Editing a nanobody against a Clostridium AadA domain protein

The target was the adenylyltransferase AadA C-terminal domain-containing protein from Clostridium.

Target sequence: MYFDISNAREEIIELRMYTILNLCRVLYYLKENVICSKKEGGQWACSNLPKEYIKTVEKALNCYEKGEEANFNEKGLVNFADFIMNNIDNYFNSEVK

Starting nanobody, numbered sequentially along the chain: QVQLVESGGGLVQVGGSLRLSCVVSGSISSLAVIGWYRQAPGKRREMVADIALNVLPDYAGSVKGRFTISRDNAKKTSYLQMNNVKPEDTGVYYCRLMGTGSYWGQGTQVTVSS

The two are predicted to dock like this:
Amino acid sequence: MYFDISNAREEIIELRMYTILNLCRVLYYLKENVICSKKEGGQWACSNLPKEYIKTVEKALNCYEKGEEANFNEKGLVNFADFIMNNIDNYFNSEVK
Amino acid sequence: QVQLVESGGGLVQVGGSLRLSCVVSGSISSLAVIGWYRQAPGKRREMVADIALNVLPDYAGSVKGRFTISRDNAKKTSYLQMNNVKPEDTGVYYCRLMGTGSYWGQGTQVTVSS
């Protein structure tokens, strides 16, 4: 993936915003069978996830809705990604059994 | 290496329909998001639609109710069904894959004529 690495920084920031919100949408769908927008997925997450993840989602929502630049805390991003991916993986494994 | 190739663009009359296709070469995760963006002359590129998990579409307000996005993971293809097209839908339409990286196609021109 040589081409992907050469432009990584700006794409990673944009990807983080879209990735955060799309993971929220996926989790909302899996838990409540709701088809939602990126905005609605993020709003649901702010009301439904543990408090330690809410700041990360709020930053992604502000970037998405308001065009604001975001400084994503790297530790917060890793914790969020781990939490969401574990919940999604456990859900798929539970459903496939 | 992932590549995206759009097709199906062309000339369409106001109120008509057009179906765009985006074929992805390489592996696609089921969690990857496929999107369609467009750029009119003199304007910034804007999101039109994206889809996650084949069942989670999201649309720009200007196309909601008129456009439908879908994807077929077996064929590694996303479709954008454009119905009731308007002059403001004119532009170059780009397919985008968002997953472990971000990849763009080369674009396909859509021109809406009265």

All structures and effects on binding were computed with a model, and none was measured.

The first candidate combined D50T and L56F, and it scored below the starting design. Binder D50 had formed salt bridges with target R25 and K38, while L56 lay against target R25, V26, Y29 and I35. The variant could not be placed reliably, so either the lost charge or the bulkier ring may have been responsible.

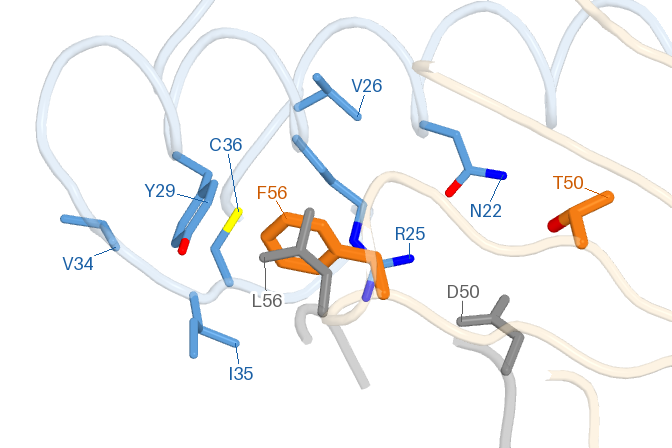
D50T and L56F near target R25, V26, Y29 and I35, with old side chains gray, new ones orange and target residues blue. In every panel, a dashed line is a polar contact in that particular model; the text goes by what most predictions agree on, which may be fewer bonds.

Pairing D50N with V55L also reduced predicted binding. Asparagine kept the shape of aspartate without its charge, and leucine enlarged a side chain resting on target Y29. No dependable pose emerged, but lost salt bridges were a plausible cause.

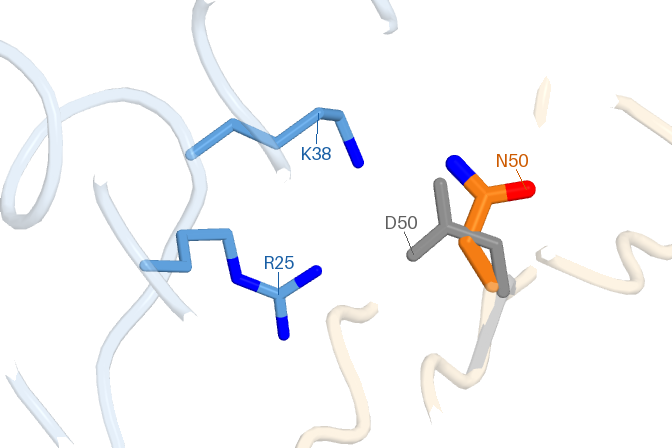
D50N overlaid on the parent's pose, with target R25 and K38.

D50W alone was predicted to be deleterious. Its placement was uncertain too, but the single edit suggested that a large neutral ring was a poor substitute for an acid beside target R25 and K38.

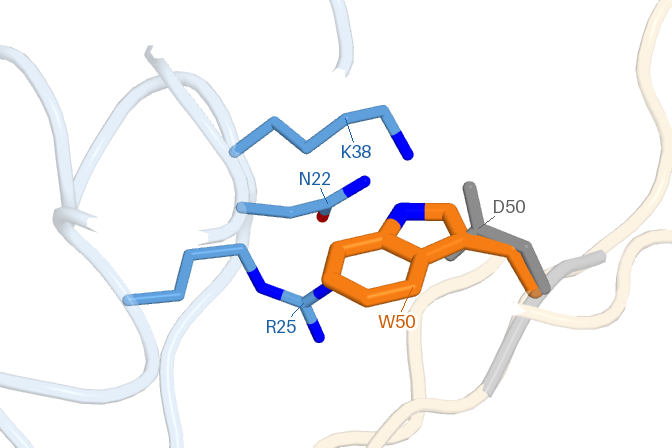
D50W overlaid on the parent's pose, with target N22, R25 and K38.

With S30R, the modelled interface improved greatly. The CDR1 serine had made no lasting contact, whereas arginine packed against target F92, presumably helped by its length and flat guanidinium group. Binder L31 also gained target I88 and F92, and framework R44 formed a salt bridge with target E10. This candidate became the parent.

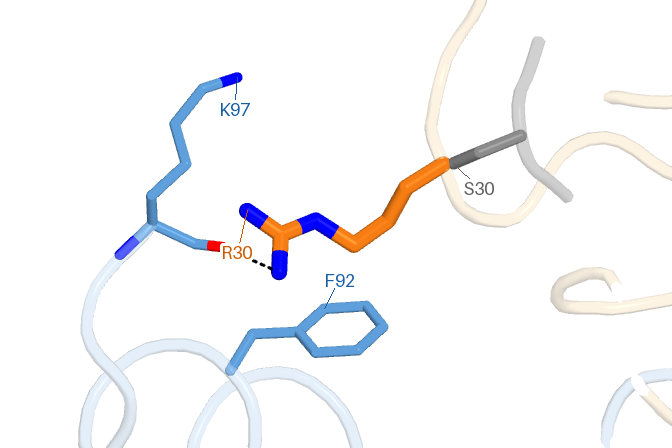
S30R with target F92 and K97.

Adding S29R and A52I was predicted to be beneficial. Binder position 29 had no steady partner before or after. In CDR2, A52 had only grazed target R25 and V26, but isoleucine settled against V26, as did binder L31. Fuller hydrophobic packing seemed the likelier explanation, although the edits were not separated. Both were carried forward.

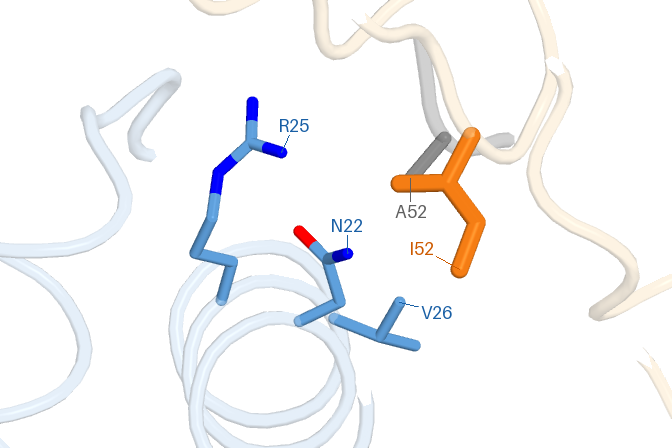
A52I with target N22, R25 and V26.

The candidate carrying V33T and G99F scored above the parent. Threonine, about the size of valine but with a hydroxyl, turned packing against target N22 into a hydrogen bond. In CDR3, where glycine had lacked a stable contact, F99 lay against target M85 and made a backbone hydrogen bond to target T19. Binder D50 and I52 also engaged N22, while M98 left target Y18. Either edit could have supplied the gain, and both entered the new parent.

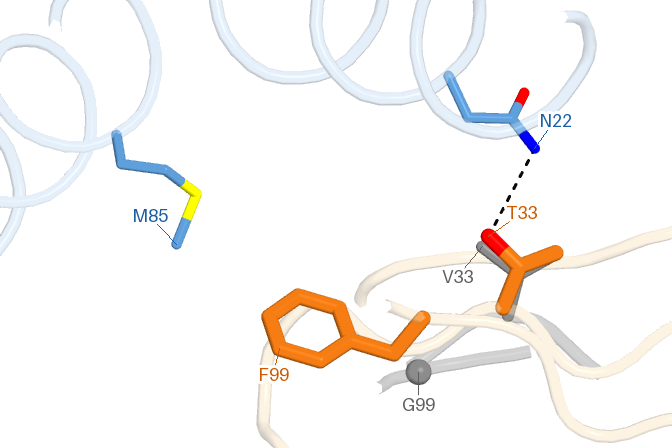
V33T and G99F with target N22 and M85.

R30V with L53M was predicted to be harmful. Valine lost the arginine's contact with target F92, and methionine kept target V26 but exchanged F92 for Y29. Both edits thus withdrew from the same aromatic ring, which may explain the decline.

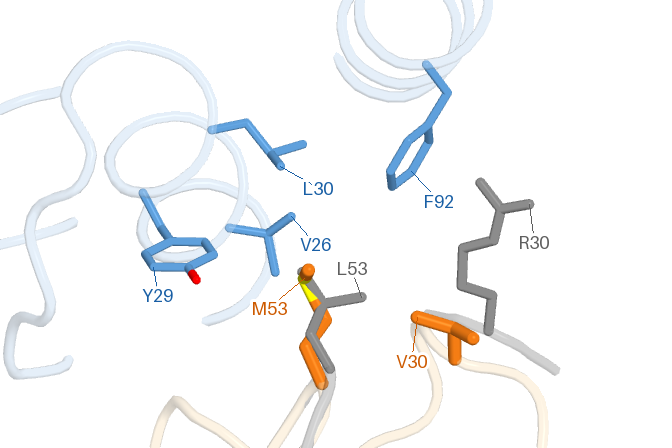
R30V and L53M with target V26, Y29, L30 and F92.

After L53F and F99K, the modelled interface deteriorated sharply. Binder F53 retained target F92 but lost V26, and K99 kept neither target T19 nor M85. The hydrogen bond from binder T33 to target N22 also disappeared. A charged lysine probably suited the greasy M85 surface poorly, though its share of the loss was not isolated.

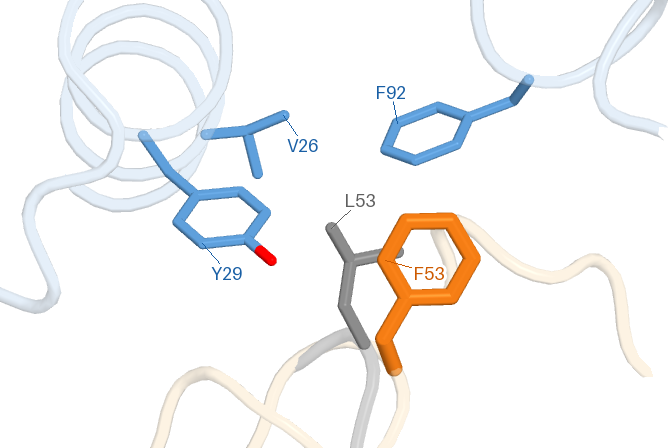
L53F with target V26, Y29 and F92.

D58N and R96M together greatly reduced predicted binding. Binder D58 had held target K38 by a salt bridge and a hydrogen bond to its backbone, and binder R96 had paired with target E14 and the backbone of E11. In a shifted pose, N58 only brushed target R25 and K38, while M96 rested on target L15. Removing both charges apparently cost anchors that oriented the nanobody.

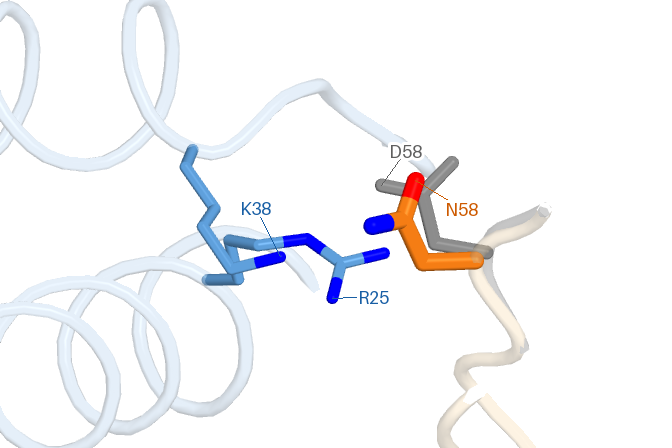
D58N with target R25 and K38, the parent overlaid on the new pose.

The combination of D50R and D58E scored far below the parent. It gave no trustworthy structure, but arginine would bring a positive charge toward target R25 and K38. Glutamate preserved the charge of binder D58, although its extra length might have disturbed the fit at target S37 and K38.

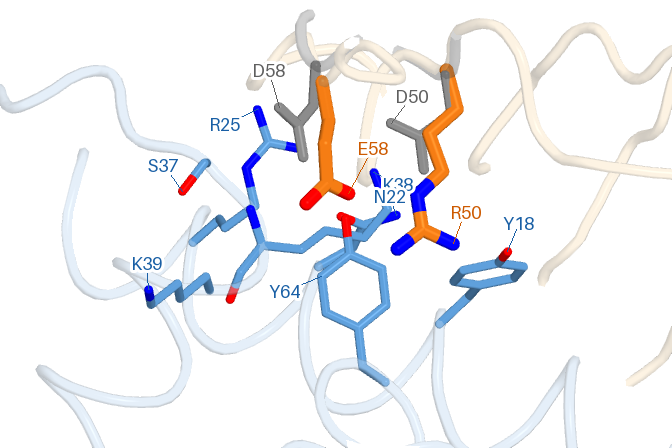
D50R and D58E overlaid on the parent's pose, near target N22, R25, S37 and K38.

D50S with L53Y was predicted to be strongly deleterious. Serine kept none of the aspartate's links to target N22, R25 and K38. The nanobody shifted, with Y53 lying on target M85 instead of V26 and F92, and binder R30 leaving F92 for target M85 and D89. These new contacts evidently did not compensate.

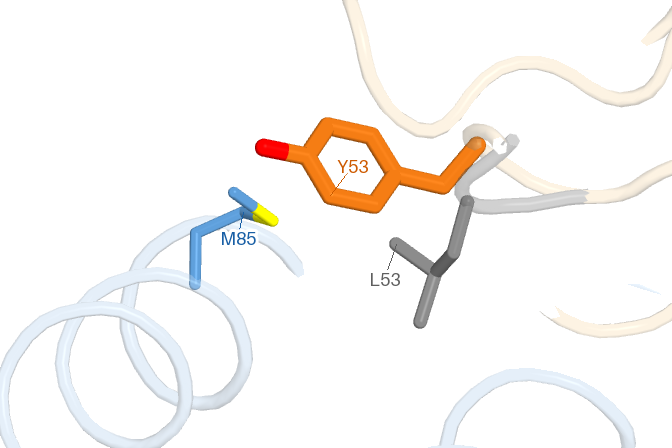
L53Y with target M85, the parent overlaid on the new pose.

T33L and L53I reduced predicted binding. Leucine still touched target N22 but had no hydroxyl to bond with it, and binder D50 lost its own hydrogen bond there. I53 traded target F92 for Y29, suggesting that side-chain branching mattered even between isomers.

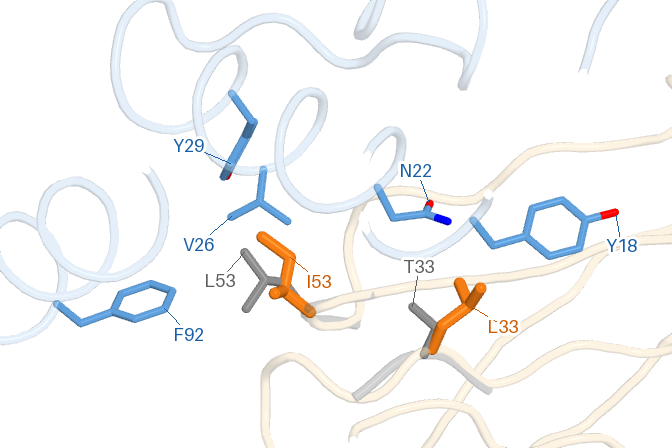
T33L and L53I with target Y18, N22, V26, Y29 and F92.

With L56V and D58Y, the modelled interface deteriorated badly. No pose was reliable enough to read contacts from. The shorter valine might not span target R25, V26, Y29 and I35 as leucine had, and tyrosine could not replace the salt bridge to target K38.

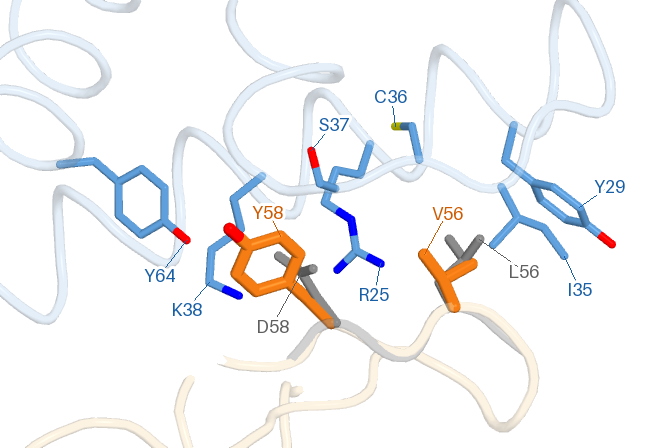
L56V and D58Y overlaid on the parent's pose, near target R25, Y29, I35 and K38.

Combining L53I with F99Q was predicted to be harmful. Isoleucine again exchanged target F92 for Y29, and the polar glutamine held neither target M85 nor T19. New salt bridges, from binder R30 to target D89 and binder R96 to target E11, seemingly failed to offset the lost packing.

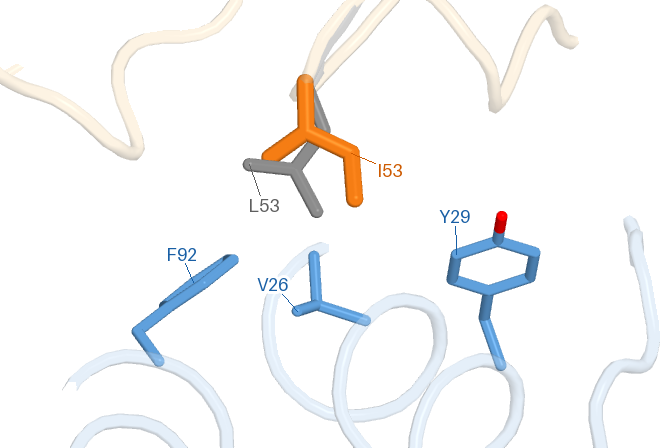
L53I with target V26, Y29 and F92.

The T33Y and G101L candidate scored far below the parent. Tyrosine scarcely touched target N22, and binder position 101 merely swapped a glancing contact with target L15 for one with D4. The pose moved, taking binder R30 off target F92 and L31 off target L23 and V26. The tyrosine may have been too large for the threonine's site.

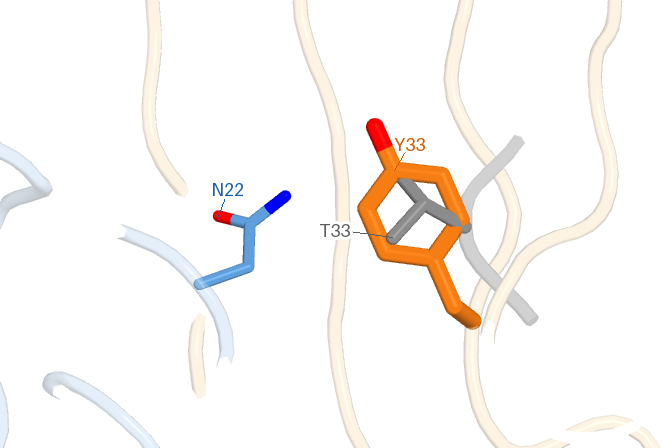
T33Y with target N22.

When D50N was paired with P57G, predicted binding was greatly reduced. The structure was uncertain, leaving only chemical inference. Asparagine removed the charge facing target R25 and K38, and glycine may have loosened the backbone through which binder P57 had hydrogen-bonded to R25.

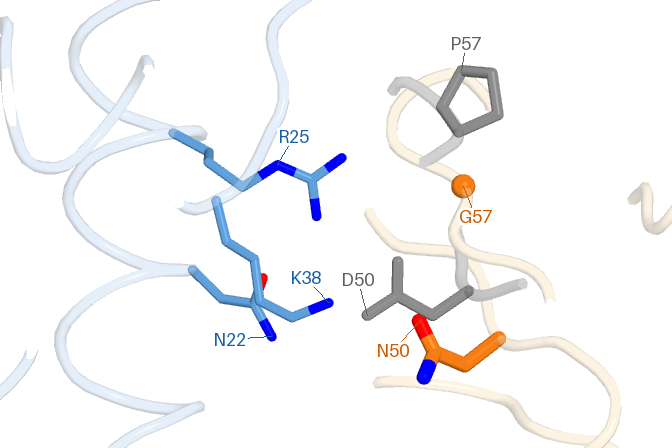
D50N and P57G with target N22, R25 and K38.

F99S together with S102Y was predicted to be very harmful. The small S99 gave up target T19 and M85. Binder Y102 packed against and hydrogen-bonded to target E11, where serine had rested on target L15. That new bond apparently counted for less than the losses, which included binder L31 on target L23 and I52 on target N22.

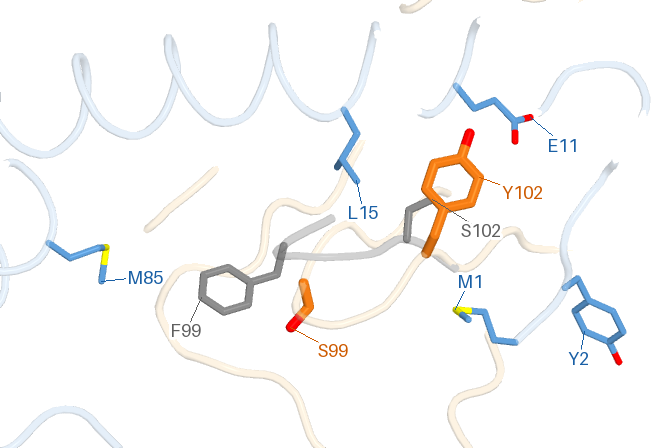
F99S and S102Y near target E11, L15 and M85.

The best design overall came from the sixth candidate. It carried S29R, S30R, V33T, A52I and G99F, scored far above the start and had a confidently predicted interface.

Its sequence: QVQLVESGGGLVQVGGSLRLSCVVSGSIRRLATIGWYRQAPGKRREMVADIILNVLPDYAGSVKGRFTISRDNAKKTSYLQMNNVKPEDTGVYYCRLMFTGSYWGQGTQVTVSS

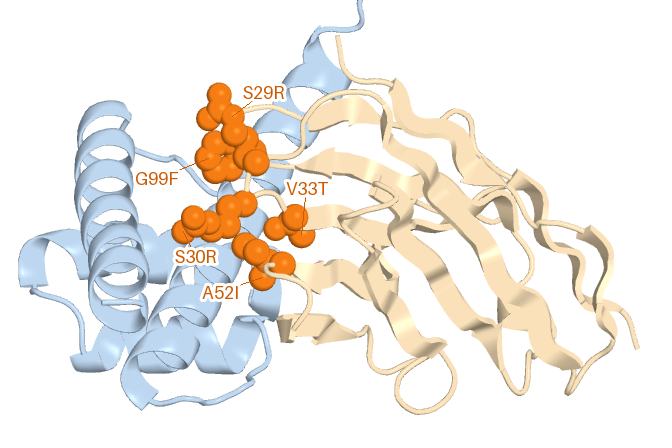
The whole final complex, with the target pale blue, the binder pale orange and side chains that differ from the start as orange spheres.

For this target, the predictions favored a binder with aspartates at 50 and 58, facing the basic patch of target R25 and K38, and arginines at 45 and 96, facing target E11 and E14. At binder position 33, a small hydrogen-bonding threonine suited target N22.

Around these polar anchors, they favored side chains that reached the target's hydrophobic surfaces. Binder R30, the only gain traced to a single edit, joined L53 on target F92. Binder L31, I52, L53 and L56 gathered around target V26, and F99 covered target M85. The changes to avoid were neutralizing or reversing the anchoring charges, enlarging position 33, making 99 polar, and reshaping L53 or L56, though most of those warnings rested on paired edits.